# Shaping a minibinder for a ribosomal protein acetyltransferase

How can a small protein cover nonpolar surface while accommodating the positive charges beside it? That is the problem posed by this site on ribosomal-protein-S5p-alanine acetyltransferase from Myxococcota, where leucine, proline and aromatic side chains lie among arginines.

Target sequence: MRPRLETKRLVLRLAEPLEAHLVVDYLDRNRAHLARWEPDPPPGFYTEAYWRERIHQLRREEDEGRLVRVHMFERGARDARVVGTIGLSNIVRGAFHNAHLGFGLDGALEGHGYMREALEAMIEYAFGPLELHRLEANHQPHNLRSAGLLRRLGFVPTGYARDYLHIDGTWRDHVQTALINDRWRKSSRSS

Starting binder, 63 residues long: SDDDENEDLDEEEREDALEFMKGVVKLLKKEGLLKILKKLSKSLSKYFRDIVEEAIKEVEEEE

A model of the two together, with the target as the first chain:
């Protein structure tokens, strides 16, 4: 099940393979901005060919229930434009009902509430239709914009991971955080 | 630099970050790991260090 979520200013959906150029444009505009916070990209990351294939792969993983990934599109724009990404990865059922939350925003849009608006919708989707119980989000300690945003969304610190990810030339510590769905219910619908 | 991106935080965003950092400080004090955060803050930016120092001060005042 692939989401298409609408907010006041955004549409959240996975880009189509034919929209790979929009994803590349977003990544190119934000290359320096994102490099400080995200792992080194694989070969070909900034090409349309890479993203056409990657989007097909993401569709397959979503169909298998292992992840959900959306691009953030500005609502009502004359030309479609990607301005961010949100991902729920490592979706595990059974006793966990858990996902890892990751997100990134166009540097030009920071400070205007876009990511909060998007994450509120994504969390509602994660806890409602996806029936998840927990979301985990980890951030580098000095990523203060992400720290403050996660607090406003109700995440709390749960741990500290030494040398968690290799980013920008070195192993980086991360603060571990979580948000619990206090209203979680196992689906009992028969059809 | 780190300061460039953090210095774009408005006052509300800074306050959110400070309150979250207080939670991180409490967690790390309980685990005996606060010196790791202090060392990291000295190696990064003055803005981040100031937030960490303020969080530590406020947590200690609440105790």
């Amino acid at each position: 099940m692939r989401p298409r979520l609408e907010t006041k200013r955004l549409v959240l959906r996975l880009a189509e393979p034919l929209e790979a150029h929009l994803v590349v444009d977003y990544l190119d505009r934000n290359r320096a901005h994102l490099a400080r916070w995200e792992p080194d990209p694989p070969p070909g990351f900034y090409t349309e060919a890479y993203w056409r294939e990657r989007i097909h792969q993401l569709r397959r993983e979503e169909d298998e229930g292992r992840l959900v990934r959306v691009h953030m599109f500005e609502r009502g724009a004359r030309d479609a434009r990607v301005v961010g990404t949100i991902g729920l990865s490592n979706i595990v059922r059974g006793a966990f009902h858990n996902a890892h939350l990751g997100f990134g925003l166009d540097g030009a849009l920071e400070g205007h509430g876009y990511m909060r608006e998007a994450l509120e919708a994504m969390i509602e989707y994660a806890f409602g239709p996806l029936e998840l119980h927990r979301l985990e989000a980890n951030h580098q300690p000095h990523n203060l914009r992400s720290a403050g945003l996660l607090r406003r969304l109700g995440f709390v610190p749960t741990g500290y991971a030494r040398d968690y990810l290799h980013i920008d030339g070195t192993w980086r510590d991360h603060v571990q955080t979580a948000l619990i769905n206090d209203r979680w219910r196992k689906s009992s619908r028969s059809s | 630099s780190d300061d460039d991106e953090n210095e774009d935080l408005d006052e509300e965003e800074r306050e959110d970050a400070l309150e979250f950092m207080k939670g991180v400080v409490k967690l790390l004090k309980k685990e005996g790991l606060l010196k790791i955060l202090k060392k990291l803050s000295k190696s990064l930016s003055k803005y981040f260090r100031d937030i960490v120092e303020e969080a530590i001060k406020e947590v200690e005042e609440e105790e």

Every structure and outcome here is a computed prediction, and none has been tested at the bench. Each candidate makes one or more swaps in the parent sequence, meaning the best binder so far, and is judged against it.

## 1. Leu9Met

Q: Binder Leu9, in the opening loop, rests against target Arg145. Is Leu9Met better, worse or a tie?

A: A predicted tie, so the parent sequence stays. Methionine keeps that contact and reaches target Leu144, while binder Glu5 gains a backbone hydrogen bond to target Arg145. Either nonpolar side chain seems adequate.

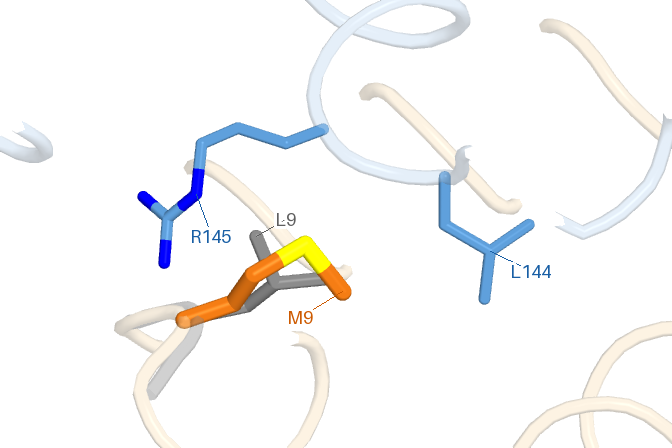
Leu9Met beside target Leu144 and Arg145, with the old side chain gray, the new one orange and target residues blue. Only one of the repeated predictions is pictured each time, with dashes for its possible hydrogen bonds; the text goes by what most predictions agree on, which may be fewer bonds.

## 2. Ser1Asp

Q: Ser1, at the binder's tip, makes a backbone hydrogen bond to target Arg36. Does Ser1Asp leave binding better or worse?

A: Neither; predicted binding is about equal, and serine stays. Aspartate only grazes the arginine, a reminder that nearby opposite charges need not form a salt bridge.

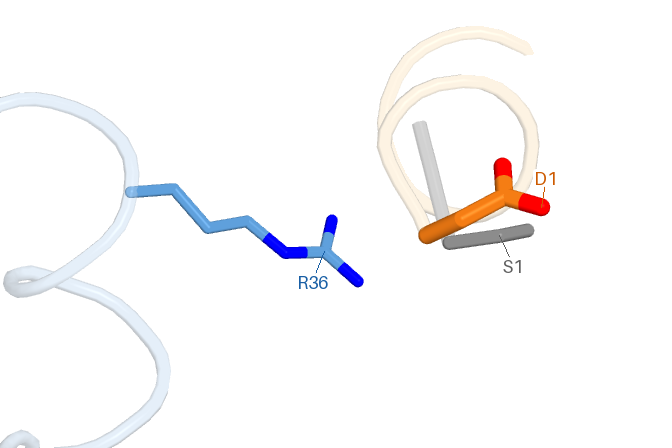
Ser1Asp with target Arg36.

## 3. Glu5Ala

Q: Binder loop residue Glu5 hydrogen-bonds to target His33 and Trp37 and forms a salt bridge with Arg36. If only improvements are worth keeping, does Glu5Ala qualify?

A: It doesn't; predicted binding is flat. Alanine merely brushes target Arg36 and Trp37, suggesting that glutamate's polar bonds bring little net benefit.

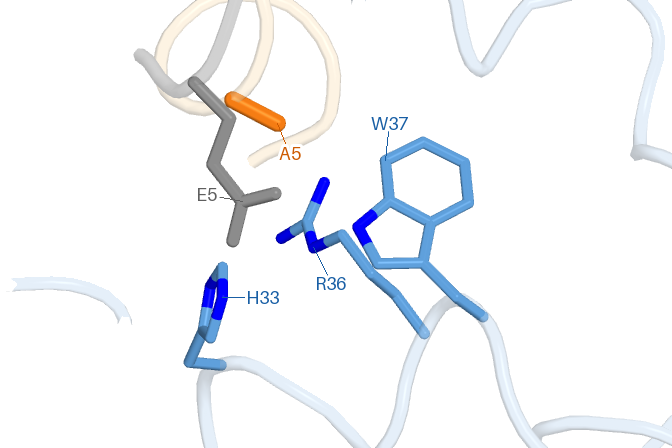
Glu5Ala with target His33, Arg36 and Trp37.

## 4. Leu9Arg

Q: If Leu9Arg replaces the binder's loop leucine lying against target Arg145, does binding go down?

A: Yes, predicted binding drops sharply. The binder cannot be placed reliably, so its new contacts are unknown. Repulsion between the arginines is plausible, since uncharged methionine is tolerated here.

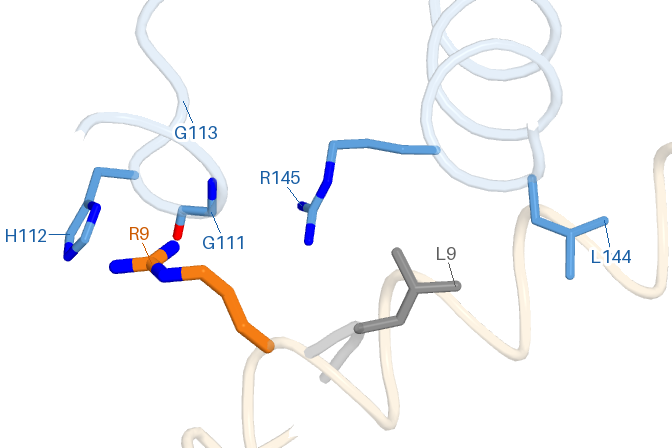
Leu9Arg laid onto the parent's pose, near target Gly111, Leu144 and Arg145.

## 5. Asp2Met and Leu37Asp

Q: Binder loop residue Asp2 forms a salt bridge with target Arg36 and touches His142. Binder Leu37, in helix 2, skims target Pro141. Is Asp2Met with Leu37Asp better, worse or a tie?

A: Far worse in the prediction, with no trustworthy bound arrangement. Losing the salt bridge could hurt, as could a charge that unsettles the binder's fold, but the swaps cannot be separated.

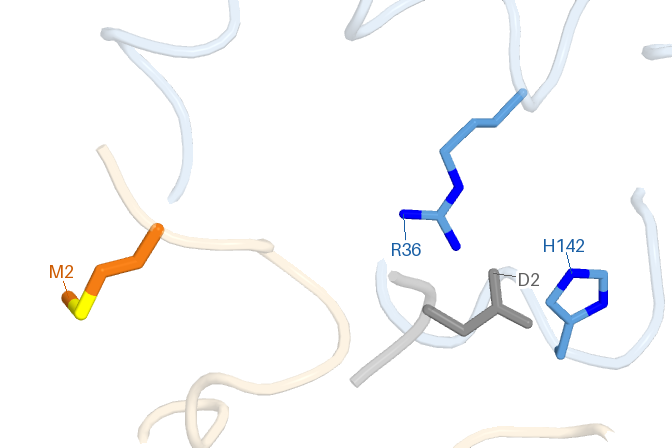
Asp2Met laid onto the parent's pose, with target Arg36 and His142.

## 6. Ser45Gly

Q: Binder Ser45, in the loop before helix 3, has no lasting contact with the target. Does Ser45Gly leave binding better or worse?

A: Better, as modelled, and the swap joins the parent sequence. Glycine makes no lasting contact either, and binder Glu5 now approaches the like-charged target Glu110, so contacts do not explain the gain. Perhaps glycine's backbone freedom eases the turn.

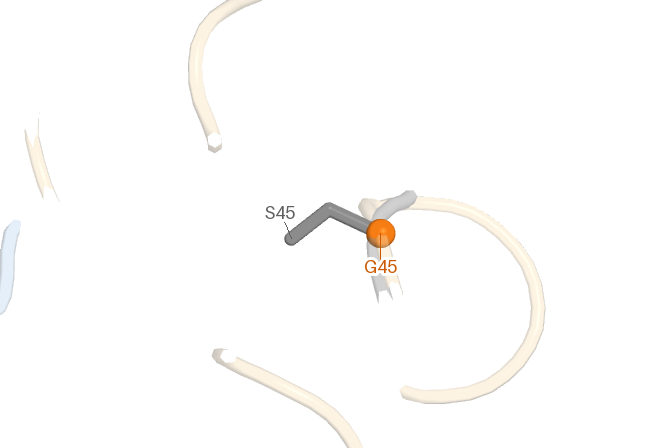
Ser45Gly, with no target residue close enough to draw.

## 7. Phe20Tyr and Leu28Met

Q: In binder helix 1, Phe20 nestles among target His139, Ala147, Arg151, Val156, Pro157 and Thr177, while binder Leu28 meets target Tyr160. Does Phe20Tyr with Leu28Met qualify as an improvement?

A: It doesn't; predicted binding goes down. The new tyrosine hydrogen-bonds to target His139 but loses Val156, and methionine still meets target Tyr160. Burying a hydroxyl may cost more than its bond repays, though either swap could be responsible.

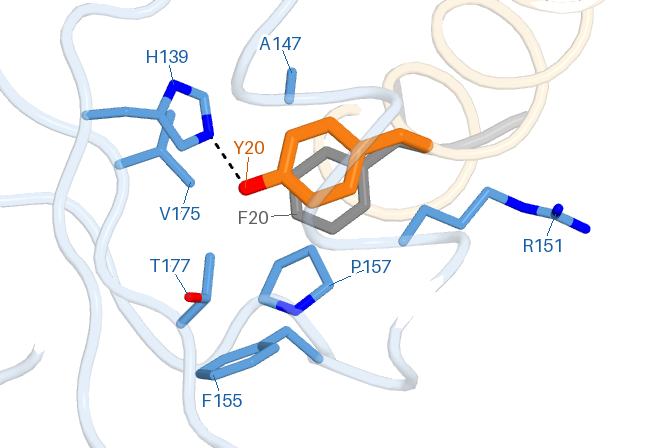
Phe20Tyr among target residues including His139, Ala147, Arg151 and Pro157.

## 8. Leu28Gly

Q: If Leu28Gly removes the binder's helix 1 side chain that meets target Tyr160, does binding go down?

A: Yes, computed binding falls steeply. Glycine holds no steady contact with the target. It probably leaves the aromatic ring uncovered, and its flexibility may also weaken the helix.

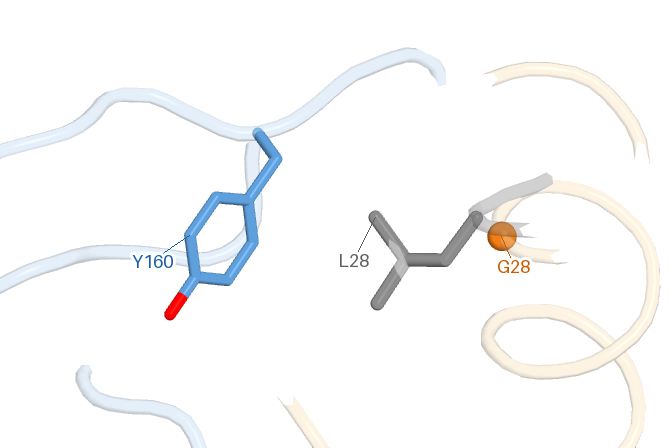
Leu28Gly with target Tyr160.

## 9. Glu5Pro and Asp10Ser

Q: Binder Glu5 bonds with target His33, Arg36 and Trp37 but sits near Glu110. Binder Asp10, in the same loop, has no steady target partner. Is Glu5Pro with Asp10Ser better, worse or a tie?

A: Better by prediction, and both swaps enter the parent sequence. Proline lies against target Arg36 and Trp37. Target Leu144 gains binder Leu9 but loses binder Tyr47, and binder Asp2 leaves target His142. A stiffer loop or less charge repulsion may help, but neither swap earns the credit alone.

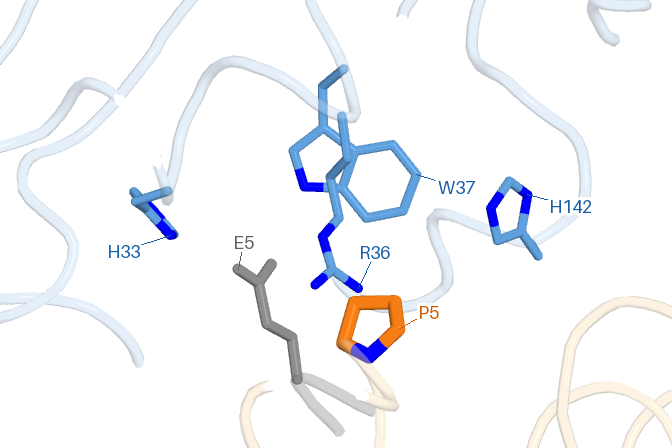
Glu5Pro with target His33, Arg36, Trp37 and His142.

## 10. Asp2Gln and Asn6Arg

Q: In the opening loop, binder Asp2 makes a backbone hydrogen bond to target Arg36. Binder Asn6 bonds to the backbone of target His142 and touches Leu144. Does Asp2Gln with Asn6Arg leave binding better or worse?

A: Much worse, as computed. Neither new residue holds the target, binder Pro5 loses its contacts, and binder Leu9 leaves target Leu144. Asparagine may anchor the loop, although this pair does not isolate its role.

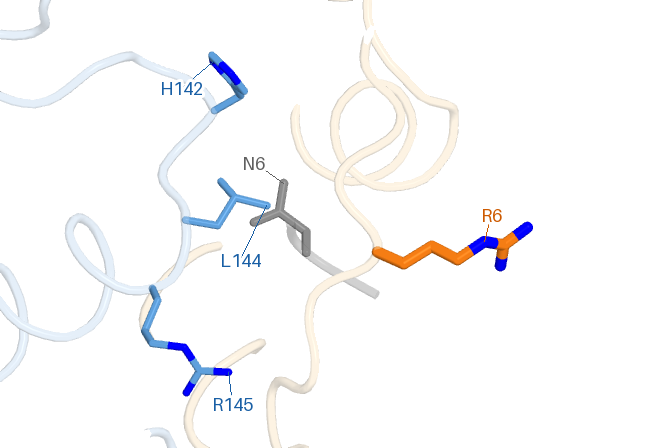
Asn6Arg with target His142, Leu144 and Arg145.

## 11. Pro5Asp and Gly23Pro

Q: Binder loop residue Pro5 leans on target Arg36 and Trp37, while binder Gly23, in helix 1, just reaches target Pro157. Does Pro5Asp with Gly23Pro earn a place by improving binding?

A: It doesn't; modelled binding declines. Aspartate keeps both partners and adds a salt bridge to target Arg36. The new proline presses against target Pro157, but binder Phe20 loses target His139. Proline may distort the helix, though either swap could contribute.

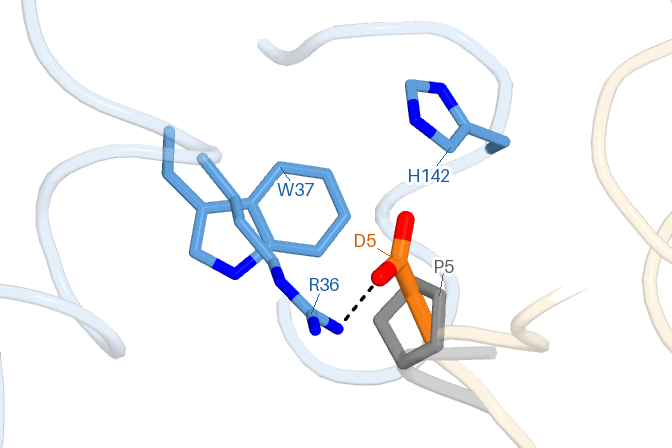
Pro5Asp with target Arg36, Trp37 and His142.

## 12. Phe48Gly

Q: Binder Phe48, in helix 3, covers target Pro141, His142 and Leu144. With Phe48Gly, does binding go down?

A: Yes, the predicted drop is large. Glycine scarcely reaches target Leu144, which gains binder Met21 and loses binder Leu9. Removing the ring likely leaves a hollow that its neighbors cannot fill.

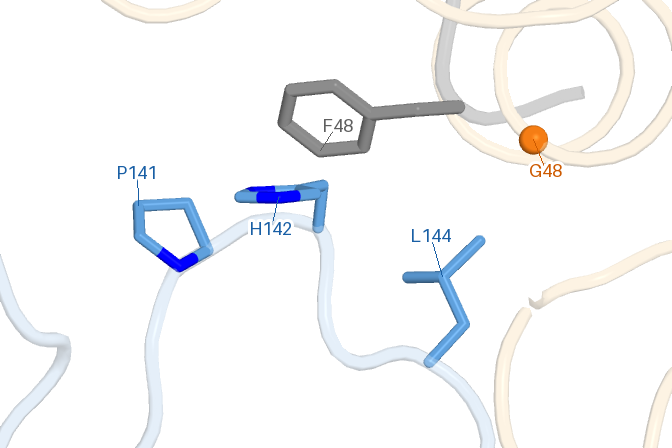
Phe48Gly with target Pro141, His142 and Leu144.

## 13. Pro5Tyr

Q: Pro5Tyr replaces the binder's loop proline beside target Arg36 and Trp37. Is this candidate better, worse or a tie?

A: Worse, in the prediction. Tyrosine touches target His33, Trp37, Glu110 and Arg145 and hydrogen-bonds to that glutamate, while binder Asp2 regains target His142. The added contacts do not explain the decline; proline's restraint on the backbone may matter more.

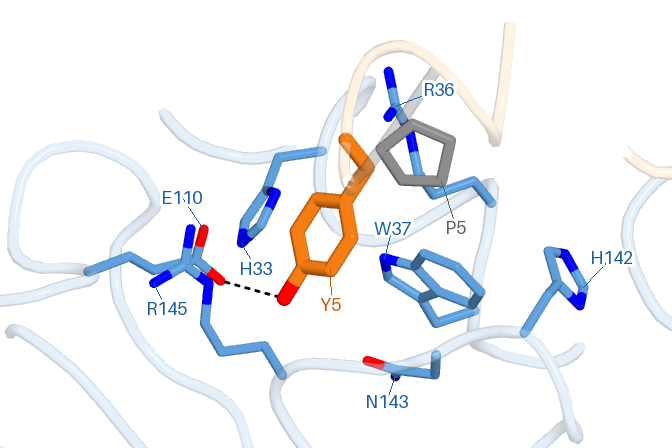
Pro5Tyr among target residues including His33, Trp37, Glu110 and Arg145.

## 14. Asp4Asn

Q: Binder Asp4, in the opening loop, makes only glancing contact with target Arg36. Does Asp4Asn leave binding better or worse?

A: Far worse, as modelled. Asparagine has no steady partner, and binder Asp8 forms a salt bridge with target Arg145 while nearing the like-charged Glu110. Target Leu144 trades binder Leu9 for binder Tyr47. Losing the charge may rearrange the loop, though the contacts hardly explain so large an effect.

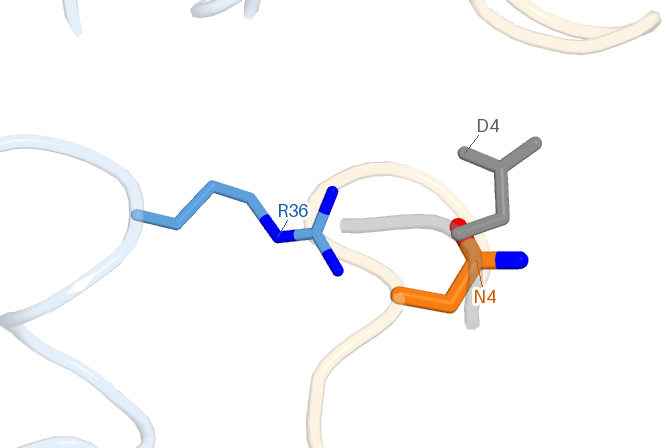
Asp4Asn with target Arg36.

## 15. Ala17Tyr

Q: Binder Ala17, in helix 1, sits against target Leu144. Does Ala17Tyr qualify as an improvement?

A: It doesn't; predicted binding falls a long way, and no dependable placement emerges. The likely reason is that a space suited to a methyl group cannot hold an aromatic ring.

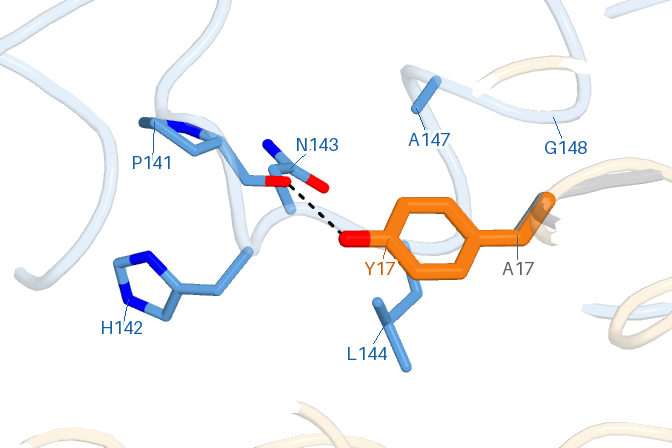
Ala17Tyr with target residues including Pro141, Leu144, Ala147 and Gly148.

## 16. Leu27His

Q: Binder Leu27, in helix 1, lies along target Pro157, Thr158 and Gly159. With Leu27His, does binding go down?

A: Yes, it is predicted to drop. Histidine keeps target Thr158 and Gly159 but loses Pro157. A flat, polar ring probably suits this stretch of strand less well than leucine's branched hydrocarbon.

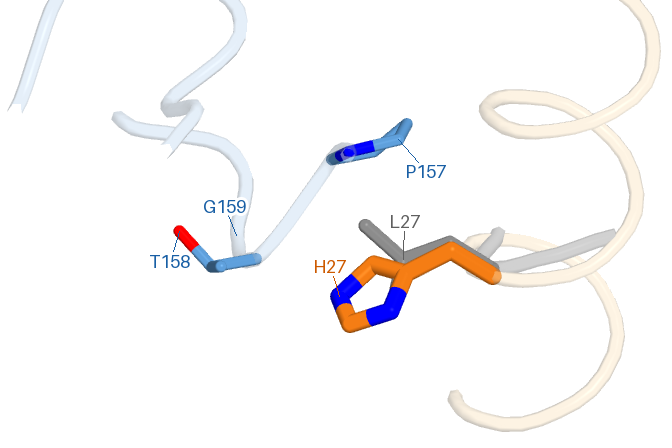
Leu27His with target Pro157, Thr158 and Gly159.

## 17. Pro5Gln

Q: Pro5Gln puts an amide where the binder's loop proline meets target Arg36 and Trp37. Better, worse or a tie?

A: Worse, as computed. Glutamine hydrogen-bonds to target His33 and Trp37, and binder Ser1 and Asp2 gain contacts, but binder Leu9 leaves target Leu144. As with tyrosine, new bonds seem not to repay the loss of proline's rigidity.

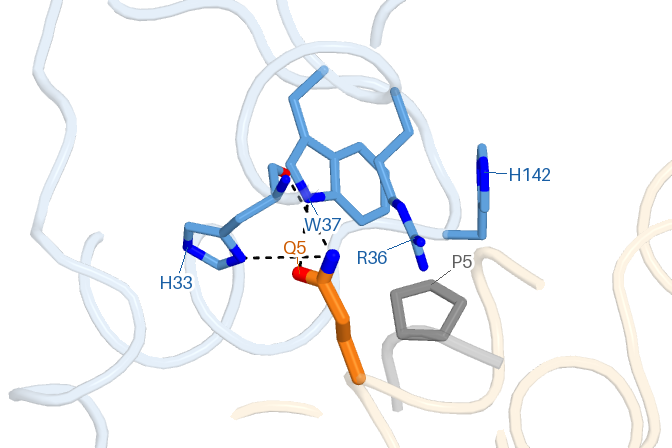
Pro5Gln with target His33, Arg36, Trp37 and His142.

## 18. Phe20Met

Q: Binder Phe20, in helix 1, occupies the pocket lined by target His139, Ala147, Arg151, Val156, Pro157 and Thr177. Does Phe20Met leave binding better or worse?

A: Better by prediction, and the swap is kept. Methionine gives up target His139 and Val156, retains the rest and reaches Leu150, while binder Leu27 loses target Thr158. A flexible nonpolar chain may follow the pocket's shape better than a rigid ring.

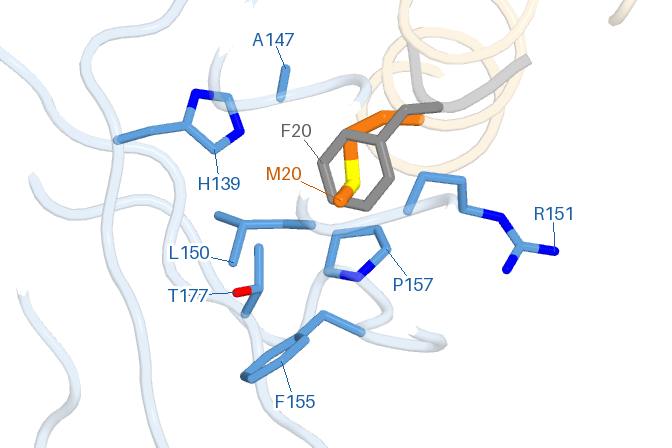
Phe20Met among target residues including Ala147, Leu150, Arg151 and Pro157.

## What the predictions favor

The best design carries Glu5Pro, Asp10Ser, Phe20Met and Ser45Gly. It is predicted to bind far better than the starting binder, and its interface is modelled with confidence.

Final sequence: SDDDPNEDLSEEEREDALEMMKGVVKLLKKEGLLKILKKLSKSLGKYFRDIVEEAIKEVEEEE

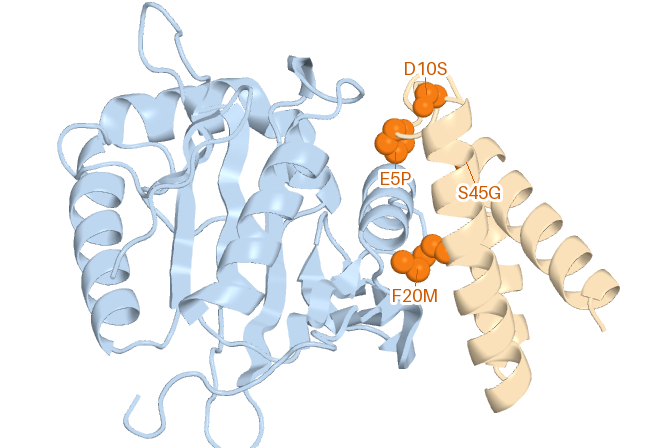
The whole final complex, with the target pale blue, the binder pale orange and side chains that differ from the start as orange spheres.

The predictions favor a closely fitted nonpolar center. On the binder, that means flexible Met20 in the pocket by target Leu150, small Ala17 against target Leu144, Leu27 and Leu28 along the strand bearing target Tyr160, and bulky Phe48 over target Pro141 and His142. Alongside, binder Glu12 and Asp16 pair with target Arg152, and binder Glu13 with target Arg145, although no swap tests these salt bridges.

In the binder's loops, the predictions prefer Pro5 to tyrosine or glutamine, Gly45 to serine, and Asp4 to asparagine. Position 9 accepts leucine or methionine, and Asn6 appears worth keeping for its bonds to the target's backbone.

They argue against positive charge at binder position 9, bulk at 17, a polar ring at 27, and stripping the side chain from 28 or 48. Extra hydrogen bonds or salt bridges alone are a poor reason to choose a swap here, since several candidates gain them and are still predicted to bind less well.